# Designing a nanobody against a RelE/StbE family toxin

The target is an addiction module toxin of the RelE/StbE family, from the Microgenomates group.

Target sequence: MDKKFEVYTLKKIDKHLNRIHPNDKKRILGYFVKLYDSPFPKGFDIIKLEGTINSFRARIGKVRIIYTVNYKQKEIIIIKVKYRKNAYRN

Starting nanobody, numbered sequentially along the chain: QVQLVESGGGLVQAGGSLRLSCAASRSLSILYIMGWYRQAPGKQRELVADIQFGGITNYADSVKGRFTIARDNAKNTAYLQMNSLKPEDTAVYYCNARRIRNPDEQLWGQGTQVTVSS

Folding the sequences together gives this model.
């Protein structure tokens, strides 16, 4: 009945999050909470990464998040969190 | 099954310091808040401090400025640095992990005794 996903991070993500501005970090953590309910929350720019097994990229403001989805175990692993390097491209 | 194991308790004189550790037996979802509760004899269990995955902390008024909570997500471990200890800090300290959202599941450690003598 309840299709909830547990969310985990790779070891390095803690360091990446420490370099993110607090307001952006709050927004990112809010997205992680939404992933609990669905690997593809409505209203976000999410794409599947070609050549990967169930890896996706979401844009959360100026930050991009890459994560994997394990449907069988109901797990999501955050594998990258980075600012976009060029505001012009935003 | 994830288990929480506390360590670092003991007997210390007033004004002294102790550092508690709480290790999870395996990775916790980042949706868990880790923290410490304490219970003195005849009292209800009360929150001491907790910390979210991203580092946001919360402290009981009675320990602010004296206790510091930290979290090492890579080691699945939380630490409580207790400075300027007072006899009223004497209690069993319990590690806790609870979800930010839908907090129906909580994990509790077995507790570690902290005794502060005059």
């Amino acid at each position: 009945m309840d299709k909830k996903f547990e969310v985990y991070t790779l070891k390095k993500i803690d360091k990446h999050l420490n370099r993110i501005h607090p307001n952006d970090k709050k927004r990112i953590l809010g997205y992680f909470v939404k992933l609990y309910d669905s690997p593809f929350p409505k209203g976000f720019d999410i794409i599947k990464l070609e050549g990967t097994i169930n890896s996706f990229r979401a844009r959360i403001g100026k930050v991009r998040i890459i994560y994997t989805v394990n449907y069988k175990q109901k797990e999501i692993i955050i594998i990258k969190v980075k600012y976009r390097k060029n505001a012009y491209r935003n | 099954q994830v288990q929480l194991v506390e360590s670092g308790g003991g007997l210390v004189q007033a004004g002294g310091s102790l550092r508690l550790s709480c290790a999870a037996s395996r990775s916790l979802s980042i949706l868990y808040i880790m923290g410490w509760y304490r219970q003195a004899p005849g009292k209800q269990r009360e929150l001491v401090a907790d910390i979210q995955f991203g580092g946001i902390t919360n402290y009981a008024d009675s320990v602010k400025g004296r206790f510091t909570i930290a979290r090492d997500n890579a080691k699945n471990t939380a630490y409580l640095q207790m400075n300027s200890l007072k006899p009223e800090d004497t209690a069993v300290y319990y590690c806790n992990a609870r979800r930010i959202r839908n907090p129906d599941e909580q994990l509790w450690g077995q507790g570690t005794q902290v005794t502060v003598s005059s």

Every structure here is predicted, and every verdict on binding is computed from those models rather than measured.

## Around the three CDRs

Problem: What does Q52F/G54Y/R99T, spanning CDR2 and CDR3, do to the starting design?

Solution: Predicted affinity falls. Originally, Q52 has no steady contact, the G54 backbone hydrogen-bonds to target K25, and R99 forms a salt bridge with target E6. The mutant has no reliable docked model, and no single mutation can be blamed.

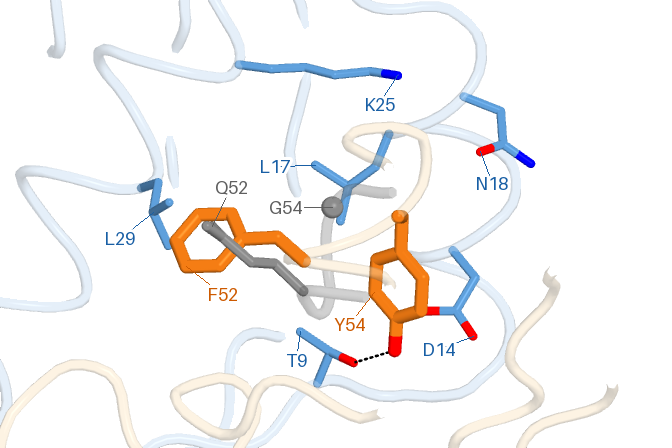
Q52F and G54Y near target L17, K25 and L29, with old side chains in gray, new ones in orange and target residues in blue. Here and below, any dashes link polar atoms that lie close in one sampled model; the text follows the consensus of the predictions, so the two can differ.

Problem: How does I33L in CDR1 compare with the start?

Solution: It is a poorer predicted binder. I33 makes no consistent target contact, yet with leucine the complex can no longer be modelled confidently. Contacts don't explain this, though the β-branched isoleucine may help support the loop.

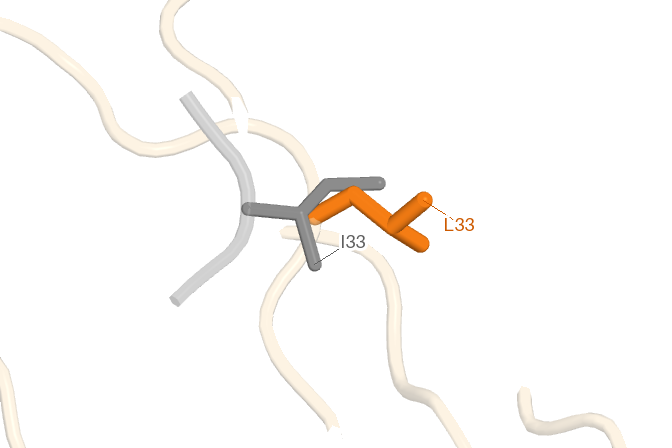
I33L, with no target residue close enough to draw.

Problem: What about R99P in CDR3?

Solution: This mutation is predicted to be neutral. Proline gives up the salt bridge to target E6 and puts nothing in its place, suggesting that the exposed charge pair contributes little overall. The starting design remains the current lead.

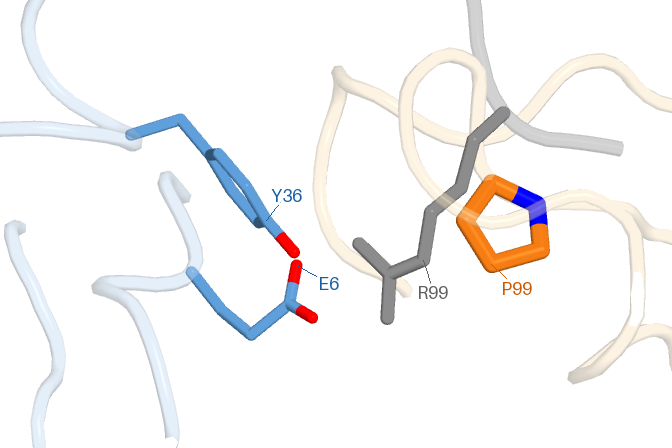
R99P beside target E6 and Y36.

## CDR1 and CDR3 along the target's strand

Problem: What happens with S27R in CDR1?

Solution: Computed binding goes up, and this design becomes the current lead. Like serine, arginine rests against target Y8, but it also hydrogen-bonds to the backbone of target T9. Binder I100 gains contact with target V33 too. A long, flexible hydrogen-bond donor seems to suit this stretch of strand.

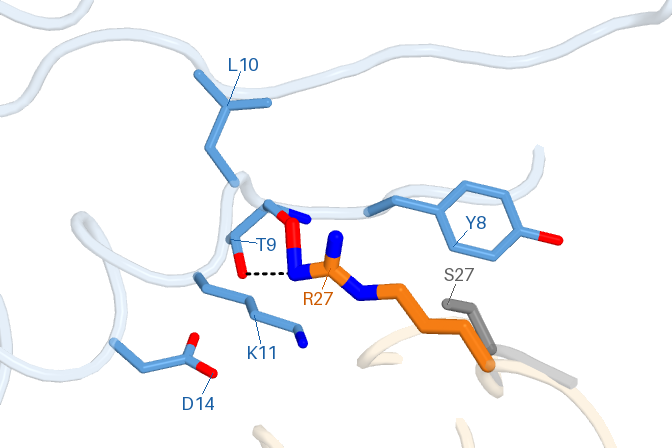
S27R near target Y8, T9 and D14.

Problem: Two residues along, what does S29R do?

Solution: Predicted affinity drops sharply. S29 nestles against target E6 and Y8, hydrogen-bonding to E6 and the backbone of target V7. Arginine could in principle pair with the glutamate, but it yields no credible pose, probably because it is too large.

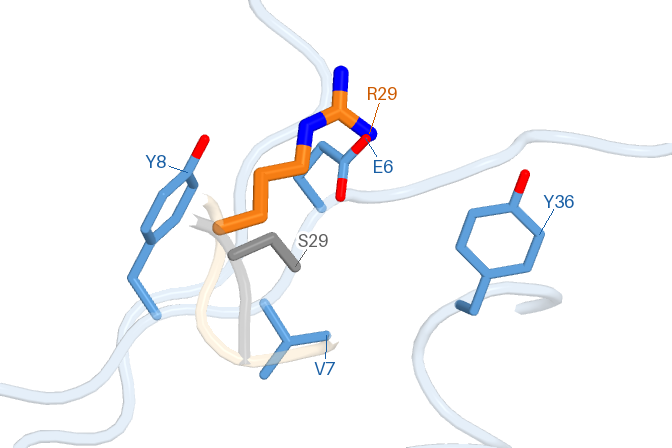
S29R laid onto the earlier design's pose, with target E6, V7 and Y8.

Problem: How does the current lead respond to R99Q?

Solution: The mutation is predicted to be beneficial and is carried forward. Arginine's salt bridge to target E6 and packing on target Y36 give way to an uncharged hydrogen bond with E6. Binder I30, L31 and I100 each lose some packing, and binder E105 ends up near the like-charged E6, so contacts don't readily explain the gain.

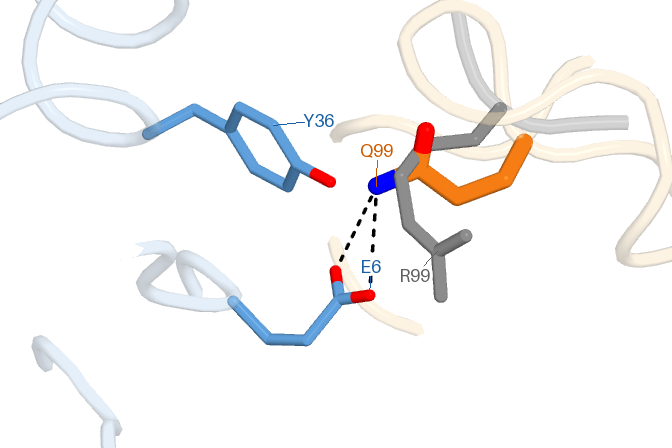
R99Q with target E6 and Y36.

Problem: What is the effect of R27W?

Solution: This is a much poorer predicted binder. In the current lead, R27 simply lies against target Y8. Tryptophan might seem a natural partner for that ring, but no convincing complex emerges. Its rigid bulk may not fit where a flexible chain does.

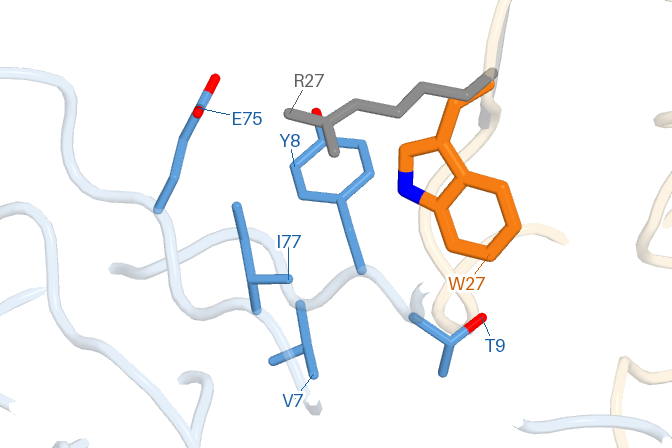
R27W laid onto the earlier design's pose, near target Y8, T9 and I77.

Problem: How does R27F/I30V/R101Y fare?

Solution: Computed binding goes down steeply, and the pose becomes uncertain. In the current lead, R27 touches target Y8, while I30 pairs backbones with target V7 and packs against V7, Y8 and F32. On a target helix, R101 forms a salt bridge with D37, leans on Y36 and hydrogen-bonds to the V33 backbone. Replacing either arginine with a ring could hurt, but the effects can't be separated.

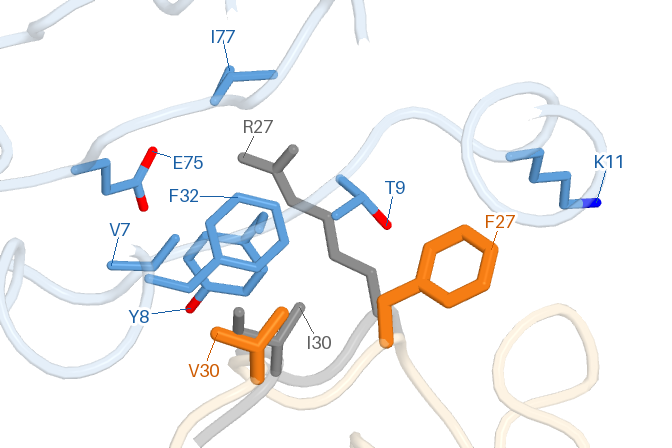
I30V and R27F near target V7, Y8 and F32.

Problem: What does L31P do in CDR1?

Solution: It is predicted to be strongly deleterious. L31 covers a hydrophobic patch formed by target V33 and Y36, and the proline variant has no dependable pose. Proline has less reach and constrains the backbone, which may disturb the neighboring strand pairing at binder I30.

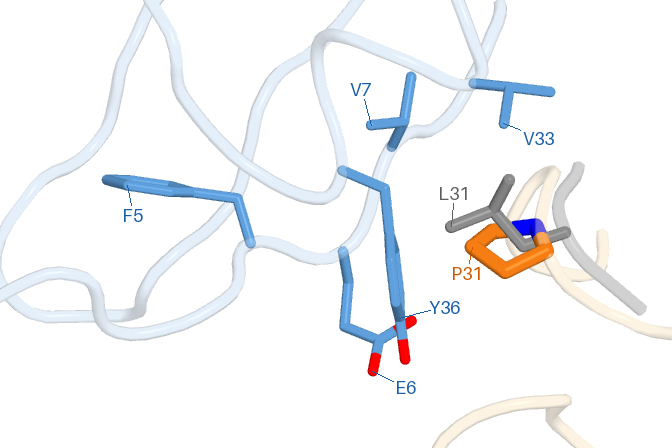
L31P near target V7, V33 and Y36.

Problem: What follows from S29D?

Solution: Predicted affinity decreases. Aspartate still packs against target E6 and Y8, but it loses both of serine's hydrogen bonds and sets a negative charge beside E6. Binder Q99 also loses its bond to E6, while binder E105 no longer sits near it. Charge repulsion at position 29 is a likely cause.

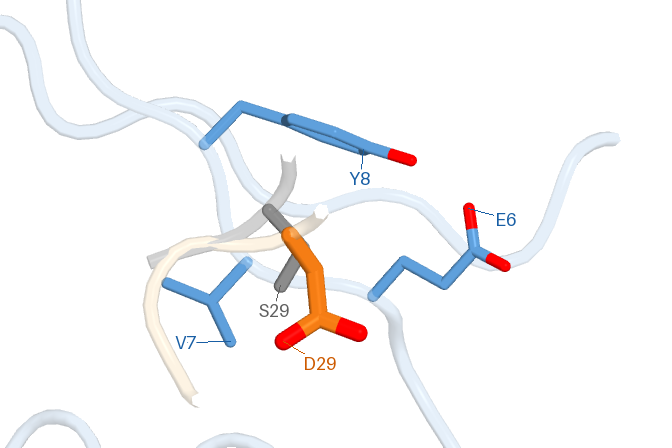
S29D with target E6, V7 and Y8.

Problem: What does L28Y/Y32R/R101M do across CDR1 and CDR3?

Solution: Predicted affinity falls a long way, with no trustworthy complex to inspect. Binder L28 and Y32 only graze target Y8 and E6, respectively. Methionine cannot reproduce R101's salt bridge to target D37, which makes it a suspect, though the other mutations could reshape CDR1.

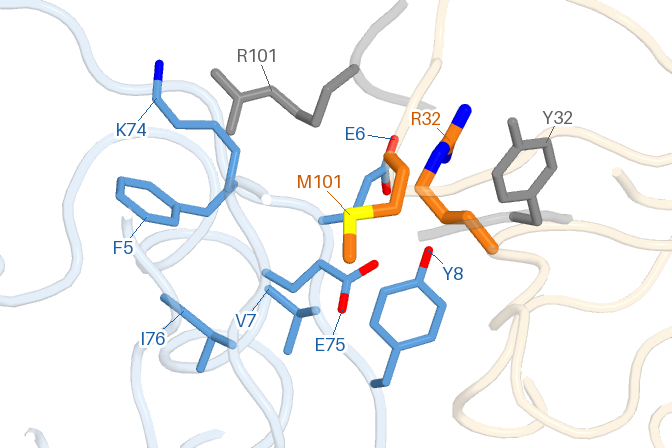
R101M and Y32R laid onto the earlier design's pose, with target E6, V7 and Y8.

Problem: And R27S/L28I/Q99D?

Solution: The design is a far poorer predicted binder and cannot be placed confidently. It removes the arginine lying on target Y8, alters the peripheral L28, and swaps the glutamine bonded to target E6 for an acid. Losing R27 and repelling E6 could both contribute.

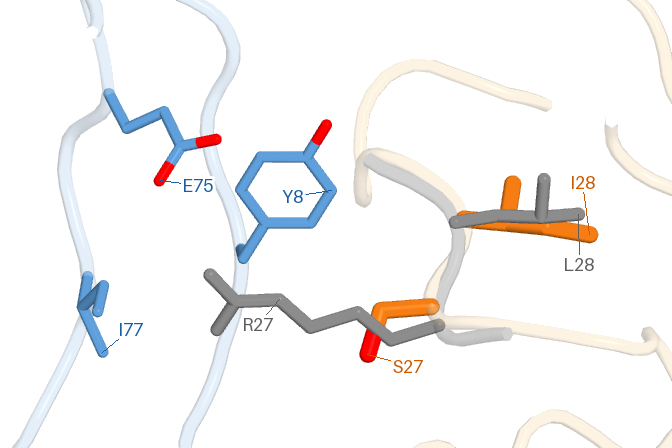
R27S and L28I near target Y8, E75 and I77.

Problem: How does S29F compare with the current lead?

Solution: Computed binding goes down markedly, and the model finds no settled pose. Phenylalanine cannot make serine's hydrogen bonds to target E6 and V7, and it needs much more room. Together with S29R, this points to a tight space against the strand.

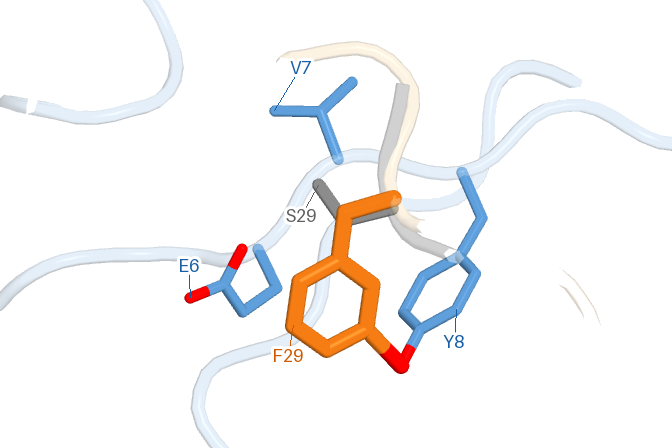
S29F beside target E6, V7 and Y8.

Problem: What happens with Q99Y?

Solution: Predicted affinity decreases greatly. Tyrosine keeps the hydrogen bond to target E6 and adds packing on E6 and Y36. Binder I30 and L31 regain contact with target T9 and V7, and binder E105 is no longer near E6, but binder S29 loses its packing on target Y8. These mostly favorable-looking changes don't explain the drop.

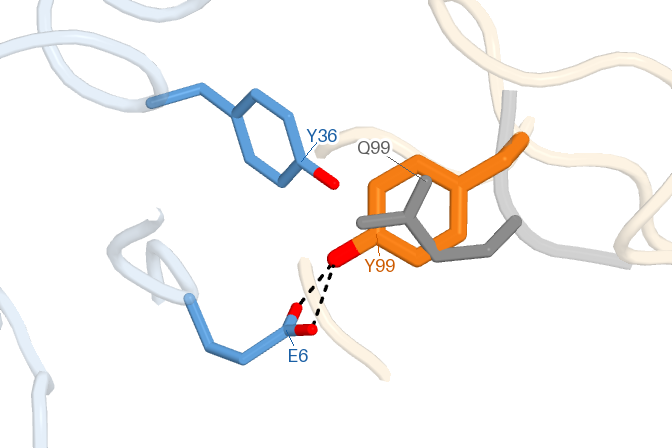
Q99Y with target E6 and Y36.

## CDR2 at the helices, CDR1 at the strand

Problem: What does F53Y do in CDR2?

Solution: Predicted affinity rises, giving a new current lead. Phenylalanine packs against target T9, L17 and L29. Tyrosine keeps both leucine contacts, packs on target D14, and hydrogen-bonds to T9 and D14. Binder L31 and I100 recover some packing, while binder N73 loses its contact with D14. A hydroxyl-tipped ring appears well matched to a hydrophobic site with a polar rim.

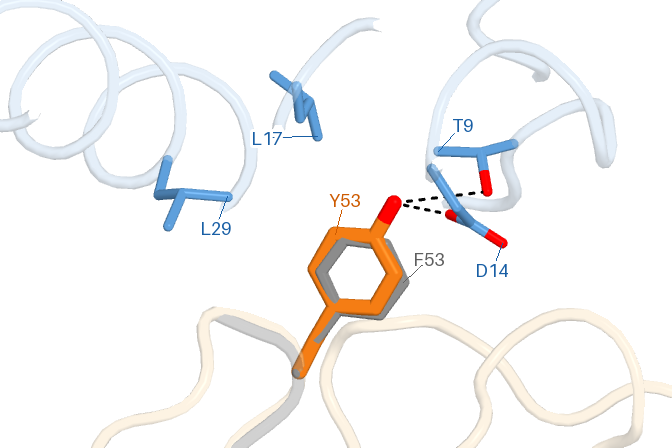
F53Y among target T9, D14, L17 and L29.

Problem: How does S29A/I30V/N102S perform?

Solution: It is a better predicted binder, and all three mutations join the current lead. A29 gives up serine's hydrogen bonds but still fits against target E6 and Y8. V30 keeps the backbone pairing with target V7 and the packing on V7, Y8 and F32, losing only T9. S102, like asparagine, just brushes target Y36.

Elsewhere in the binder, N73 regains target D14, L31 and I100 shed their recovered packing, and R101 loses its bond to the target V33 backbone. Smaller side chains may seat CDR1 more comfortably, but no one mutation can take the credit.

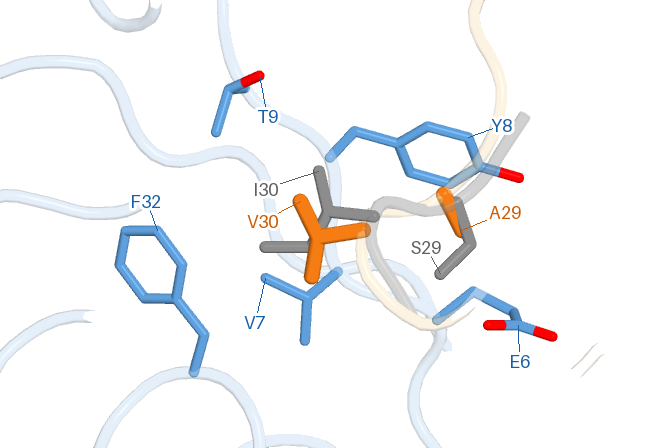
I30V and S29A along target E6, V7, Y8 and T9, with F32 nearby.

Problem: What is the effect of L28I by itself?

Solution: Computed binding is essentially unchanged, so the current lead stands. Both isomers make only glancing contact with target Y8. This suggests that the earlier R27S/L28I/Q99D design suffered mainly from its other mutations.

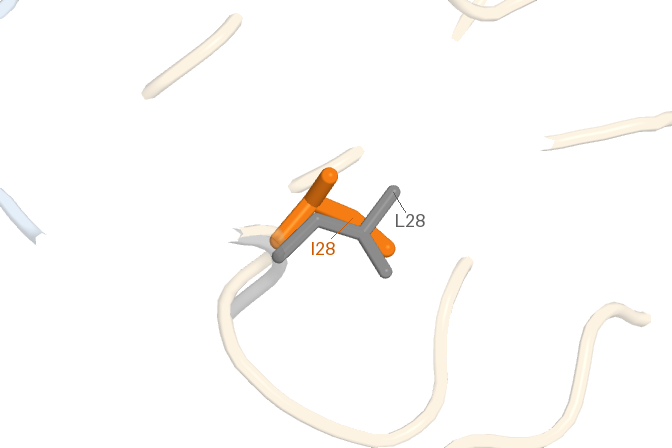
L28I, with no target residue near enough to show.

Problem: What does Y53Q do?

Solution: It is predicted to be highly deleterious. Glutamine preserves the hydrogen bonds to target T9 and D14 but loses the packing on target D14, L17 and L29. Since phenylalanine is tolerated without those bonds, the ring's packing seems fundamental and the hydroxyl a bonus.

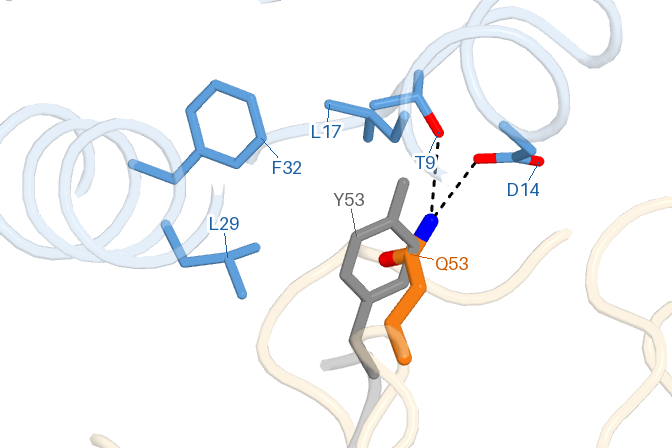
Y53Q with target T9, D14, L17, L29 and F32.

## The whole interface

The best design carries S27R/S29A/I30V/F53Y/R99Q/N102S. It is a far better predicted binder than the start, with a confidently modelled interface.

Final sequence: QVQLVESGGGLVQAGGSLRLSCAASRRLAVLYIMGWYRQAPGKQRELVADIQYGGITNYADSVKGRFTIARDNAKNTAYLQMNSLKPEDTAVYYCNARQIRSPDEQLWGQGTQVTVSS

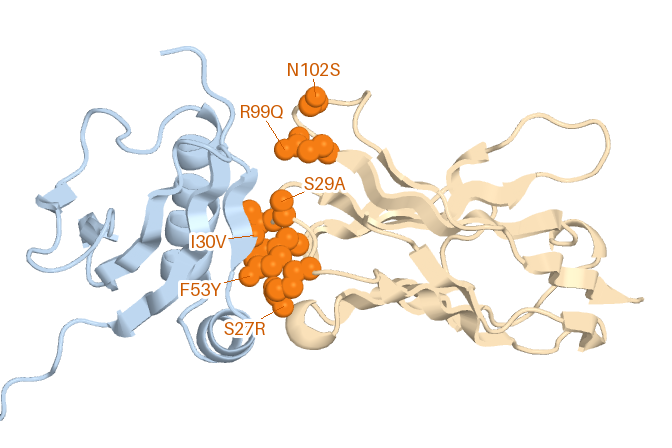
The final complex, with the target in pale blue, the binder in pale orange and side chains that differ from the start as orange spheres.

Along the target's E6–T9 strand, the predictions favor a close-fitting CDR1. Binder position 29 wants a small, uncharged residue, and position 30 a valine or isoleucine whose backbone pairs with target V7. Arginine is favored at 27, where in the final model it hydrogen-bonds to target T9 and forms a salt bridge with target D14.

Against the helices, the predictions favor leucine at 31 on target V33 and Y36, and tyrosine at 53 to cover target L17 and L29 while bonding to T9 and D14. In CDR3, glutamine does best at 99, facing target E6. R101, paired with target D37, looks worth keeping, although it is never mutated alone.

The models argue against bulk or negative charge at binder position 29, tryptophan at 27, proline at 31, leucine at 33, tyrosine at 99, and giving up the ring at 53.